The target is the tRNA 5-methylaminomethyl-2-thiouridine synthase TusB from Pseudohongiella nitratireducens.

Target sequence: MTTLHMIASSAHSRDGMADCLALLSPGDGVVLMEEGVLALSRPGLEILQLLAEKLGTSDALYYMQDDLLARGLSAPPDWQGIDMNRLVELHCQHDKSLTWY

Starting nanobody, numbered sequentially rather than by an antibody scheme: QVQLQESGGGLVQAGGSLRLSCAASGHTSSIHLMGWFRQAPGKEREFVGAILWSGGVTSYADSVKDRFTISRDNAKNTVYLEMNNLKPEDTAVYYCAAKPEIRLGHVIVFPLHYWGQGTQVTVSS

Every structure and binding effect here is a computed, presumably reasonable guess, not a measurement.

Trial 1. Real talk: are Lys99Gln, Val107Leu and Leu112Asn together bad news for the nanobody's binding?

Prediction: Yes, modelled binding suffers. Binder Lys99 hydrogen-bonds to target Ser97 and the backbones of His91 and His94, whereas the shorter, neutral glutamine bonds only to His91. Binder Asn112 loses leucine's backbone bond to target Asp95. These losses may outweigh the wider reach of Leu107, which touches target Leu98 as well as Trp100. The starting design remains the running best.

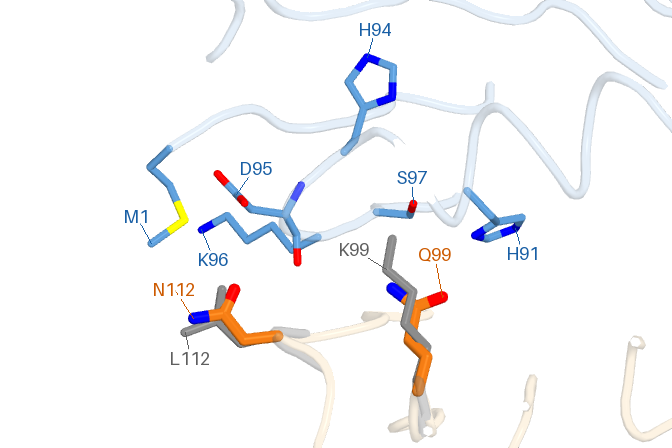
Lys99Gln and Leu112Asn, with old side chains gray, new ones orange, and target Met1, His91 and His94 to Ser97 blue. Each close-up shows one of several predicted models, with close polar atoms joined by dashes; a bond that most other predictions lack is treated as absent in the text.

Trial 2. How does Leu33Phe with Ser59Glu rate: better binder, worse binder, or equivalent?

Prediction: A far worse binder is expected. Binder Leu33 rests against target His91 and Cys92, while Ser59 bonds to the backbone of target Asn85 and nestles beside Val88 and Glu89. The variant cannot be placed reliably, so its contacts are unknown. Phenylalanine may crowd this target helix, and glutamate may be repelled by Glu89.

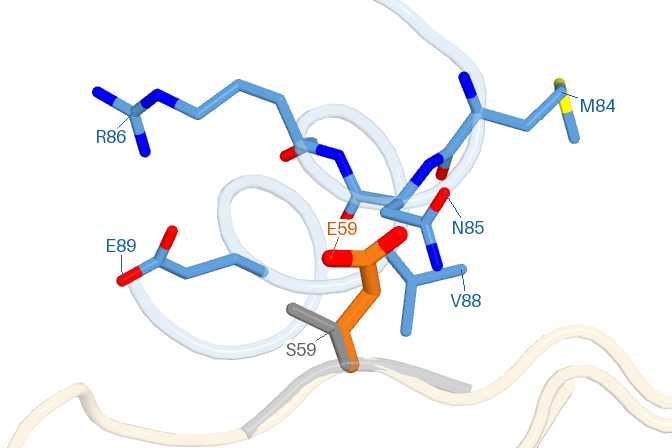
Ser59Glu, overlaid on the earlier design's pose, with target Asn85, Val88 and Glu89.

Trial 3. I'm curious: do Leu33Val, Ser59Ala and Pro111Thr leave the target bound more firmly than the running best does?

Prediction: No, much less firmly in the model, and the pose is uncertain. Valine shortens the side chain facing target His91 and Cys92, and alanine removes the hydroxyl that bonds to target Asn85. Binder Pro111 only grazes target Asp95 and Lys96, but may stiffen its loop, CDR3. No single swap can be blamed.

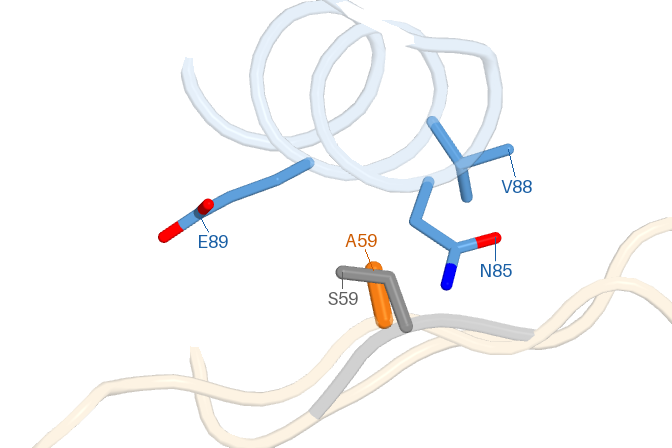
Ser59Ala beside target Asn85, Val88 and Glu89.

Trial 4. Would dropping the Phe110Pro and Leu112Phe variant from the panel mean missing a better binder?

Prediction: No, drop it; predicted binding declines. Binder Phe110 lies against target Met6, His91 and Ser97 and pairs backbones with Ser97, as Leu112 does with target Asp95. The new arrangement is unresolved, but proline lacks both an aromatic ring and a backbone NH, which could make it a poor partner for this target strand.

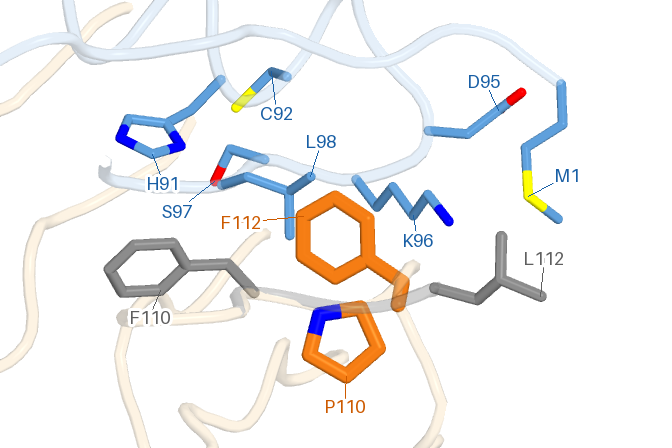
Phe110Pro and Leu112Phe near target Met1, His91, Cys92 and Asp95 to Leu98.

Trial 5. Does the Leu33Trp variant show enhanced predicted affinity over the running best?

Prediction: No, predicted affinity is greatly diminished, and no dependable pose emerges. This lone swap shows that binder position 33 is sensitive in its own right. Leucine fits against target His91 and Cys92, where there is probably too little room for tryptophan's rigid double ring.

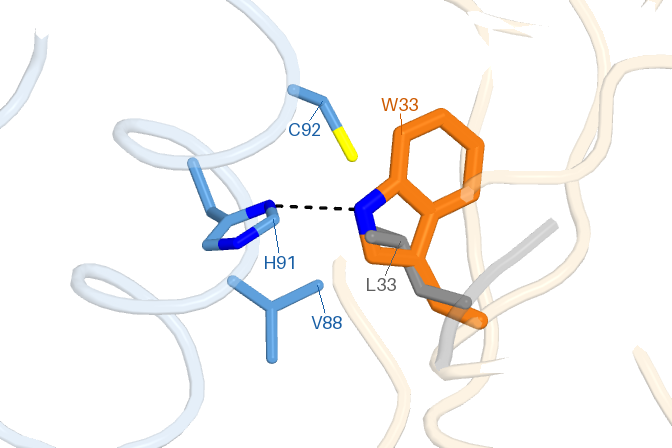
Leu33Trp with target Val88, His91 and Cys92.

Trial 6. Frankly, do Val57Ile, Arg103Gly and His113Ile spell bad news for binding?

Prediction: Yes, computed binding suffers badly. Binder Val57 contacts target Met84 and Asn85, Arg103 just brushes target Tyr101, and His113 has no lasting partner. With the variant's placement in doubt, these sparse contacts do not explain so large a fall.

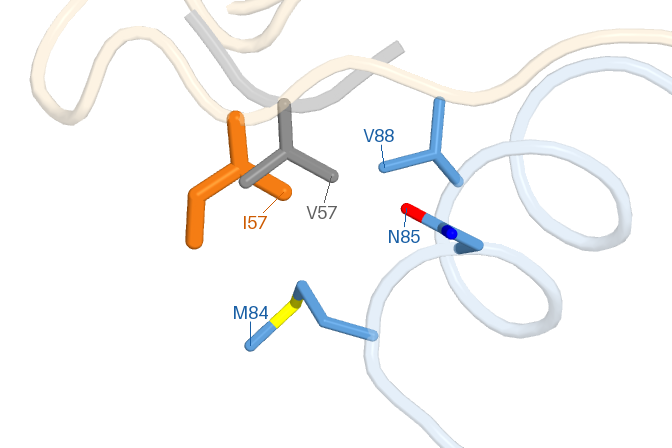
Val57Ile next to target Met84, Asn85 and Val88.

Trial 7. Evaluate Leu52Arg, Ser59Tyr and Pro111Tyr together: better binder, worse binder, or equivalent?

Prediction: A far worse binder in the model, with no trustworthy pose. Arginine puts a charge where binder Leu52 meets the hydrophobic target Val88, and tyrosine puts a large ring where little Ser59 approaches the helix backbone. Either could hurt, as could replacing the rigid Pro111 near target Asp95 and Lys96.

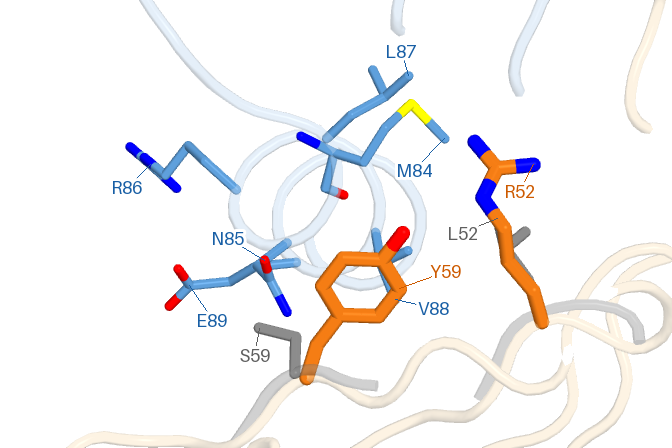
Ser59Tyr and Leu52Arg, overlaid on the earlier design's pose, with target Met84 to Glu89.

Trial 8. I'd appreciate your insight: do His106Gly and Phe110Tyr leave the target held more firmly than the running best does?

Prediction: Yes, more firmly, as modelled. Binder Tyr110 retains the contacts with target Met6, His91 and Ser97, including the backbone pairing. Gly106 gives up histidine's backbone bond to target Tyr101 and only skims the surface, while neighbouring Val107 gains contact with target Leu98. Glycine's flexibility may let the loop resettle, but this trial cannot divide the credit. Both swaps enter the running best.

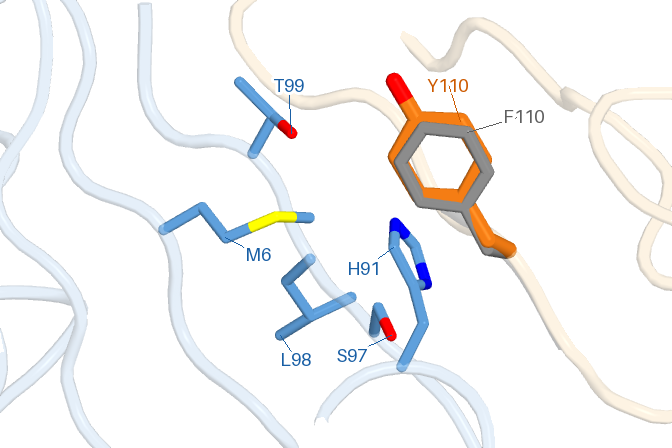
Phe110Tyr among target Met6, His91, Ser97, Leu98 and Thr99.

Trial 9. If His113Phe were left off the panel, would a better binder be missed?

Prediction: No, it is expected to bind about the same. Binder Phe113 reaches target Cys92, where histidine has no stable contact, and binder His32 gains a hydrogen bond to target His91. However, binder Lys99 trades its bonds to target His91, His94 and Ser97 for the backbone of Asp95. Gains and losses may cancel, and the swap is not kept.

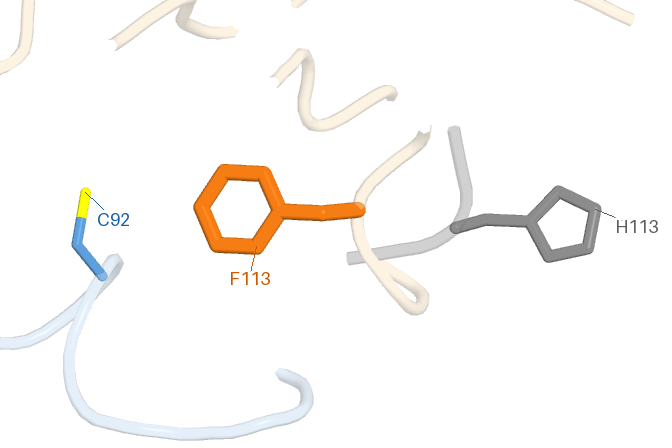
His113Phe and target Cys92.

Trial 10. Is predicted affinity enhanced over the running best by Leu33Pro with Leu112Asn?

Prediction: No, it is computed to fall sharply, leaving the pose unclear. In the running best, binder Leu33 touches target Val88, His91 and Cys92. Proline would probably cover less of that patch and could distort the backbone. Asn112 may also forfeit the backbone bond to target Asp95, as in trial 1.

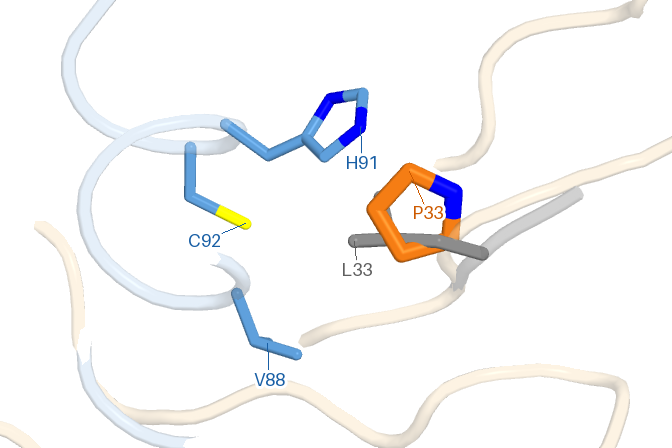
Leu33Pro, overlaid on the earlier design's pose, with target Val88, His91 and Cys92.

Trial 11. Real talk: is Thr58Ile plus Ile108Leu bad news for binding?

Prediction: Yes, predicted binding suffers. Binder position 58 loses its backbone hydrogen bond to target Asn85, and binder Lys99 loses its bond to target Ser97. Leu108 preserves the backbone pairing with target Thr99 and the contact with Tyr101, and also leans on Thr99. That extra packing apparently fails to repay the lost bonds.

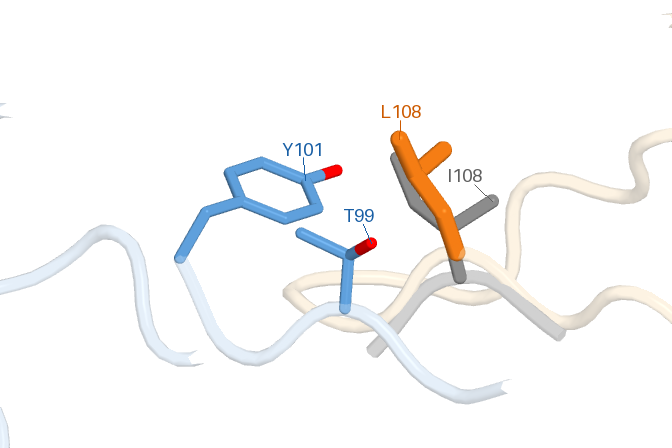
Ile108Leu alongside target Thr99 and Tyr101.

Trial 12. What is your verdict on Tyr110Phe: better binder, worse binder, or equivalent?

Prediction: A worse binder is expected. This reversal leaves binder Gly106 in place, so it isolates the value of tyrosine's hydroxyl. Both rings meet target Met6, His91 and Ser97 with the same backbone pairing, so the contacts do not explain the difference. The hydroxyl may simply suit this partly polar site. Tyr110 stays.

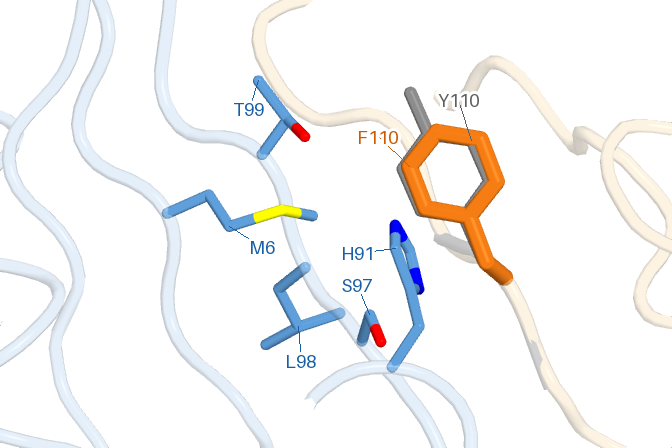
Tyr110Phe among target Met6, His91, Ser97, Leu98 and Thr99.

Trial 13. I wonder, do Leu52Phe and Lys99Arg give a firmer hold on the target than the running best has?

Prediction: No, the modelled hold is about as firm. Binder Phe52 spreads beyond target Val88 to Met84, Leu87 and His91. Arg99 bonds to the backbones of target His91, His94 and Asp95, but lacks lysine's bond to Ser97. Binder His32, Ile108 and Tyr110 gain contacts, while Leu33 leaves target Cys92 and Leu112 loses its backbone bond to target Asp95. The exchange seems even, and neither swap is kept.

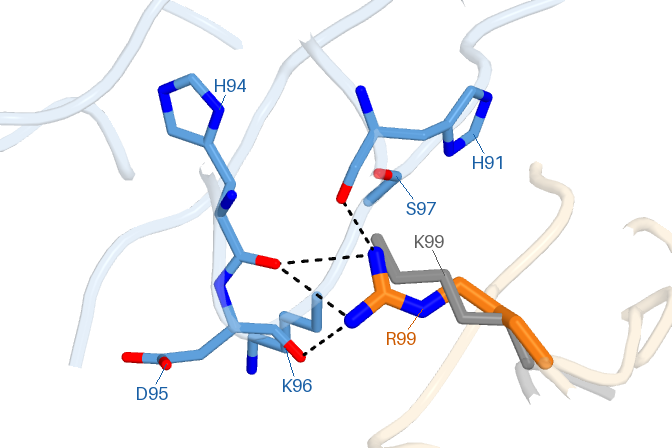
Lys99Arg with target His91 and His94 to Ser97.

Trial 14. Suppose the variant with Val57Ile, Lys99Arg and His113Phe is dropped from the panel. Does that mean missing a better binder?

Prediction: Yes, keep it; it is predicted to bind better. Binder Arg99 lies against target His91 and bonds to the backbones of His91, His94 and Asp95, a job suited to arginine's broad, hydrogen-donating tip. Phe113 reaches target Cys92, while Ile57 retains target Met84 but leaves Asn85. Binder His32 engages target His91 and Leu104 bonds to target Tyr101, though Leu112 loses its backbone bond.

Each swap has appeared before without a gain, so the benefit may depend on their combination. All three join the running best.

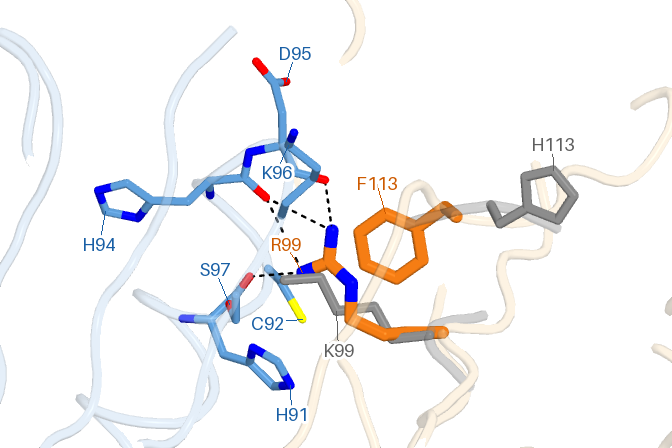
Lys99Arg and His113Phe with target His91, Cys92 and His94 to Ser97.

Trial 15. Does the Arg103Asp variant show enhanced computed affinity over the running best?

Prediction: Yes, computed affinity is enhanced. Binder Arg103 has no persistent partner, whereas aspartate both hydrogen-bonds to target Tyr101 and rests against it. Binder Gly106 takes over from Leu104 in bonding to that tyrosine, and Tyr110 gains contact with target Leu98. A short hydrogen-bond acceptor seems to secure the target's last residue better than a long, mobile arginine. Asp103 is carried forward.

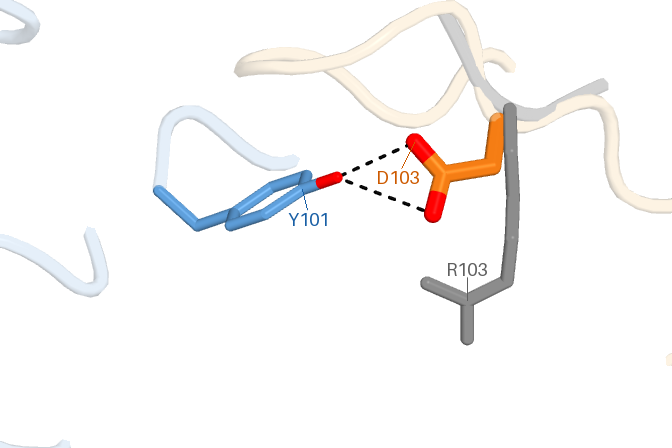
Arg103Asp and target Tyr101.

Trial 16. Plainly put, is Phe113Val bad news for binding?

Prediction: Yes, modelled binding suffers greatly. Valine loses phenylalanine's contact with target Cys92, and a backbone bond gained between binder Thr58 and target Asn85 does not compensate. Yet histidine also lacks that contact and ties with phenylalanine in trial 9. The contact may matter more in the present design, or this position may prefer a ring to a branched side chain.

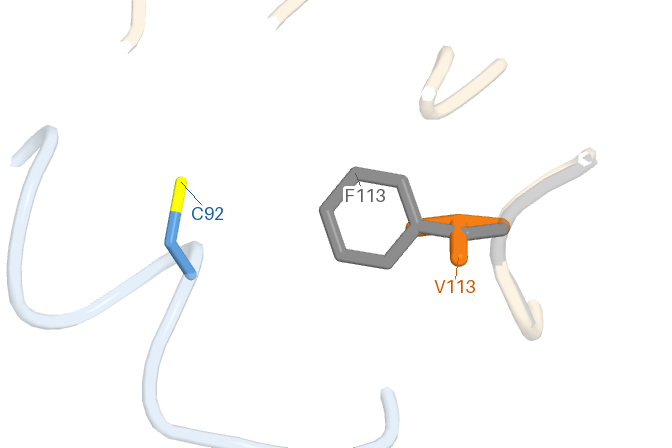
Phe113Val and target Cys92.

Trial 17. Weigh up Ala50Tyr: better binder, worse binder, or equivalent?

Prediction: A far worse binder, as computed. Binder Ala50 sits at the edge of contact with target Val88 and Cys92. Tyrosine presses on Val88, but binder His32 loses its hold on target His91, and Leu33 parts from target Cys92. The added bulk probably wedges these neighbours away from the helix.

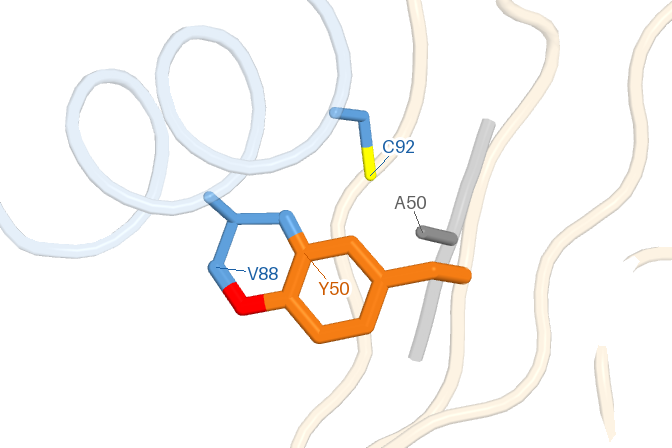
Ala50Tyr beside target Val88 and Cys92.

Trial 18. I'm curious what you think: does Val107Tyr leave the target bound more firmly than the running best does?

Prediction: No, far less firmly in the model. Both side chains touch target Leu98 and Trp100, so the contacts offer no explanation. Perhaps compact valine, which favors an extended backbone, fits along this strand with less strain.

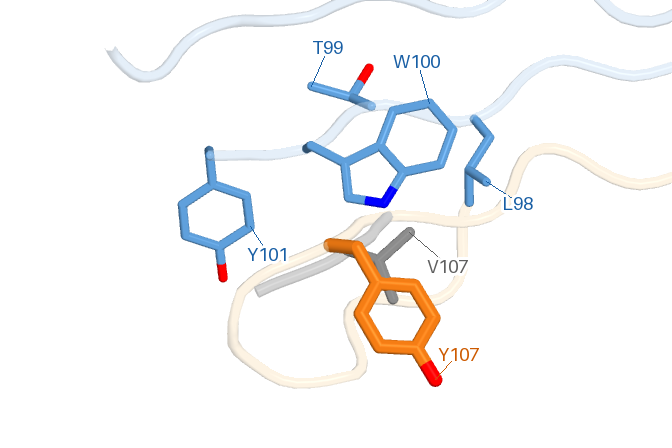
Val107Tyr along target Leu98 to Tyr101.

Trial 19. Would cutting Val109Ile from the panel mean overlooking a better binder?

Prediction: No, predicted binding is about the same. Isoleucine contacts target Leu98 as valine does, while binder Val107 loses its own contact with that residue. The extra carbon seems to be tolerated without benefit, so Val109 stays.

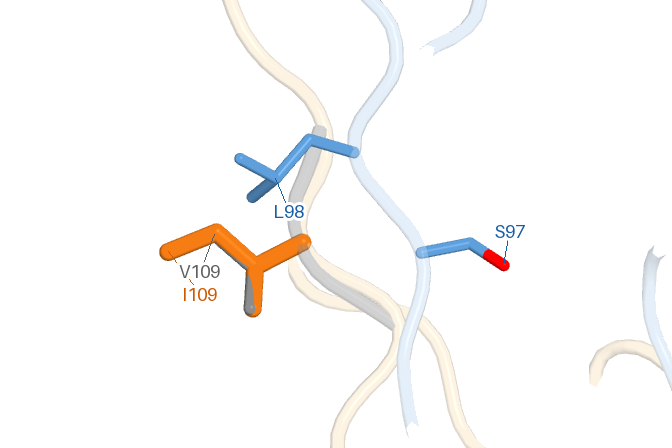
Val109Ile beside target Ser97 and Leu98.

The overall best is the design from trial 15, which carries Val57Ile, Lys99Arg, Arg103Asp, His106Gly, Phe110Tyr and His113Phe and is predicted to bind far better than the start.

Final sequence: QVQLQESGGGLVQAGGSLRLSCAASGHTSSIHLMGWFRQAPGKEREFVGAILWSGGITSYADSVKDRFTISRDNAKNTVYLEMNNLKPEDTAVYYCAARPEIDLGGVIVYPLFYWGQGTQVTVSS

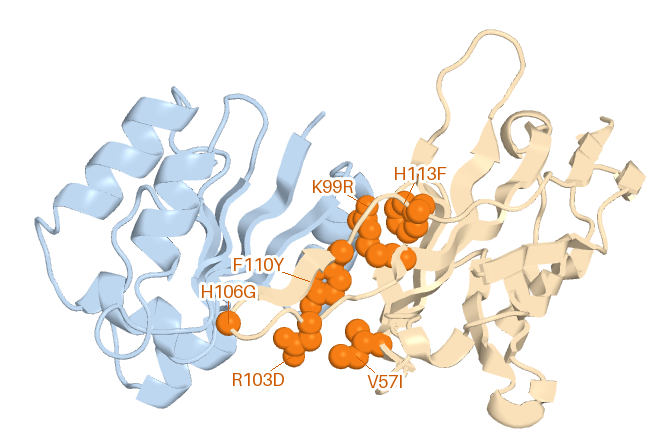
The whole final complex, with the target pale blue, the binder pale orange and side chains that differ from the start as orange spheres.

The predictions favor a binder that holds both the target's last strand and the helix before it. Along the strand and its tail, binder Gly106, Ile108 and Tyr110 pair backbones with target Tyr101, Thr99 and Ser97, respectively. The favored side chains are tyrosine at 110, compact hydrophobic ones at 107 and 109 against target Leu98, and aspartate at 103 to bond with target Tyr101. At the helix's end, they favor binder Arg99 bonding to the target backbone, in combination with Phe113 on target Cys92. Along the helix, the preferred design uses aliphatic Leu33, Leu52 and Ile57, small Ala50 and Ser59, and the rings of His32 and Phe47.

The predictions argue against large rings at binder positions 33, 50 and 107, and against valine at 113. Other replacements of Leu33, changes to Ser59, glutamine at 99 and proline at 110 also look risky, though they appear only alongside other swaps. Extra contact alone is a poor guide, since a larger side chain can gain a partner while its neighbours lose theirs.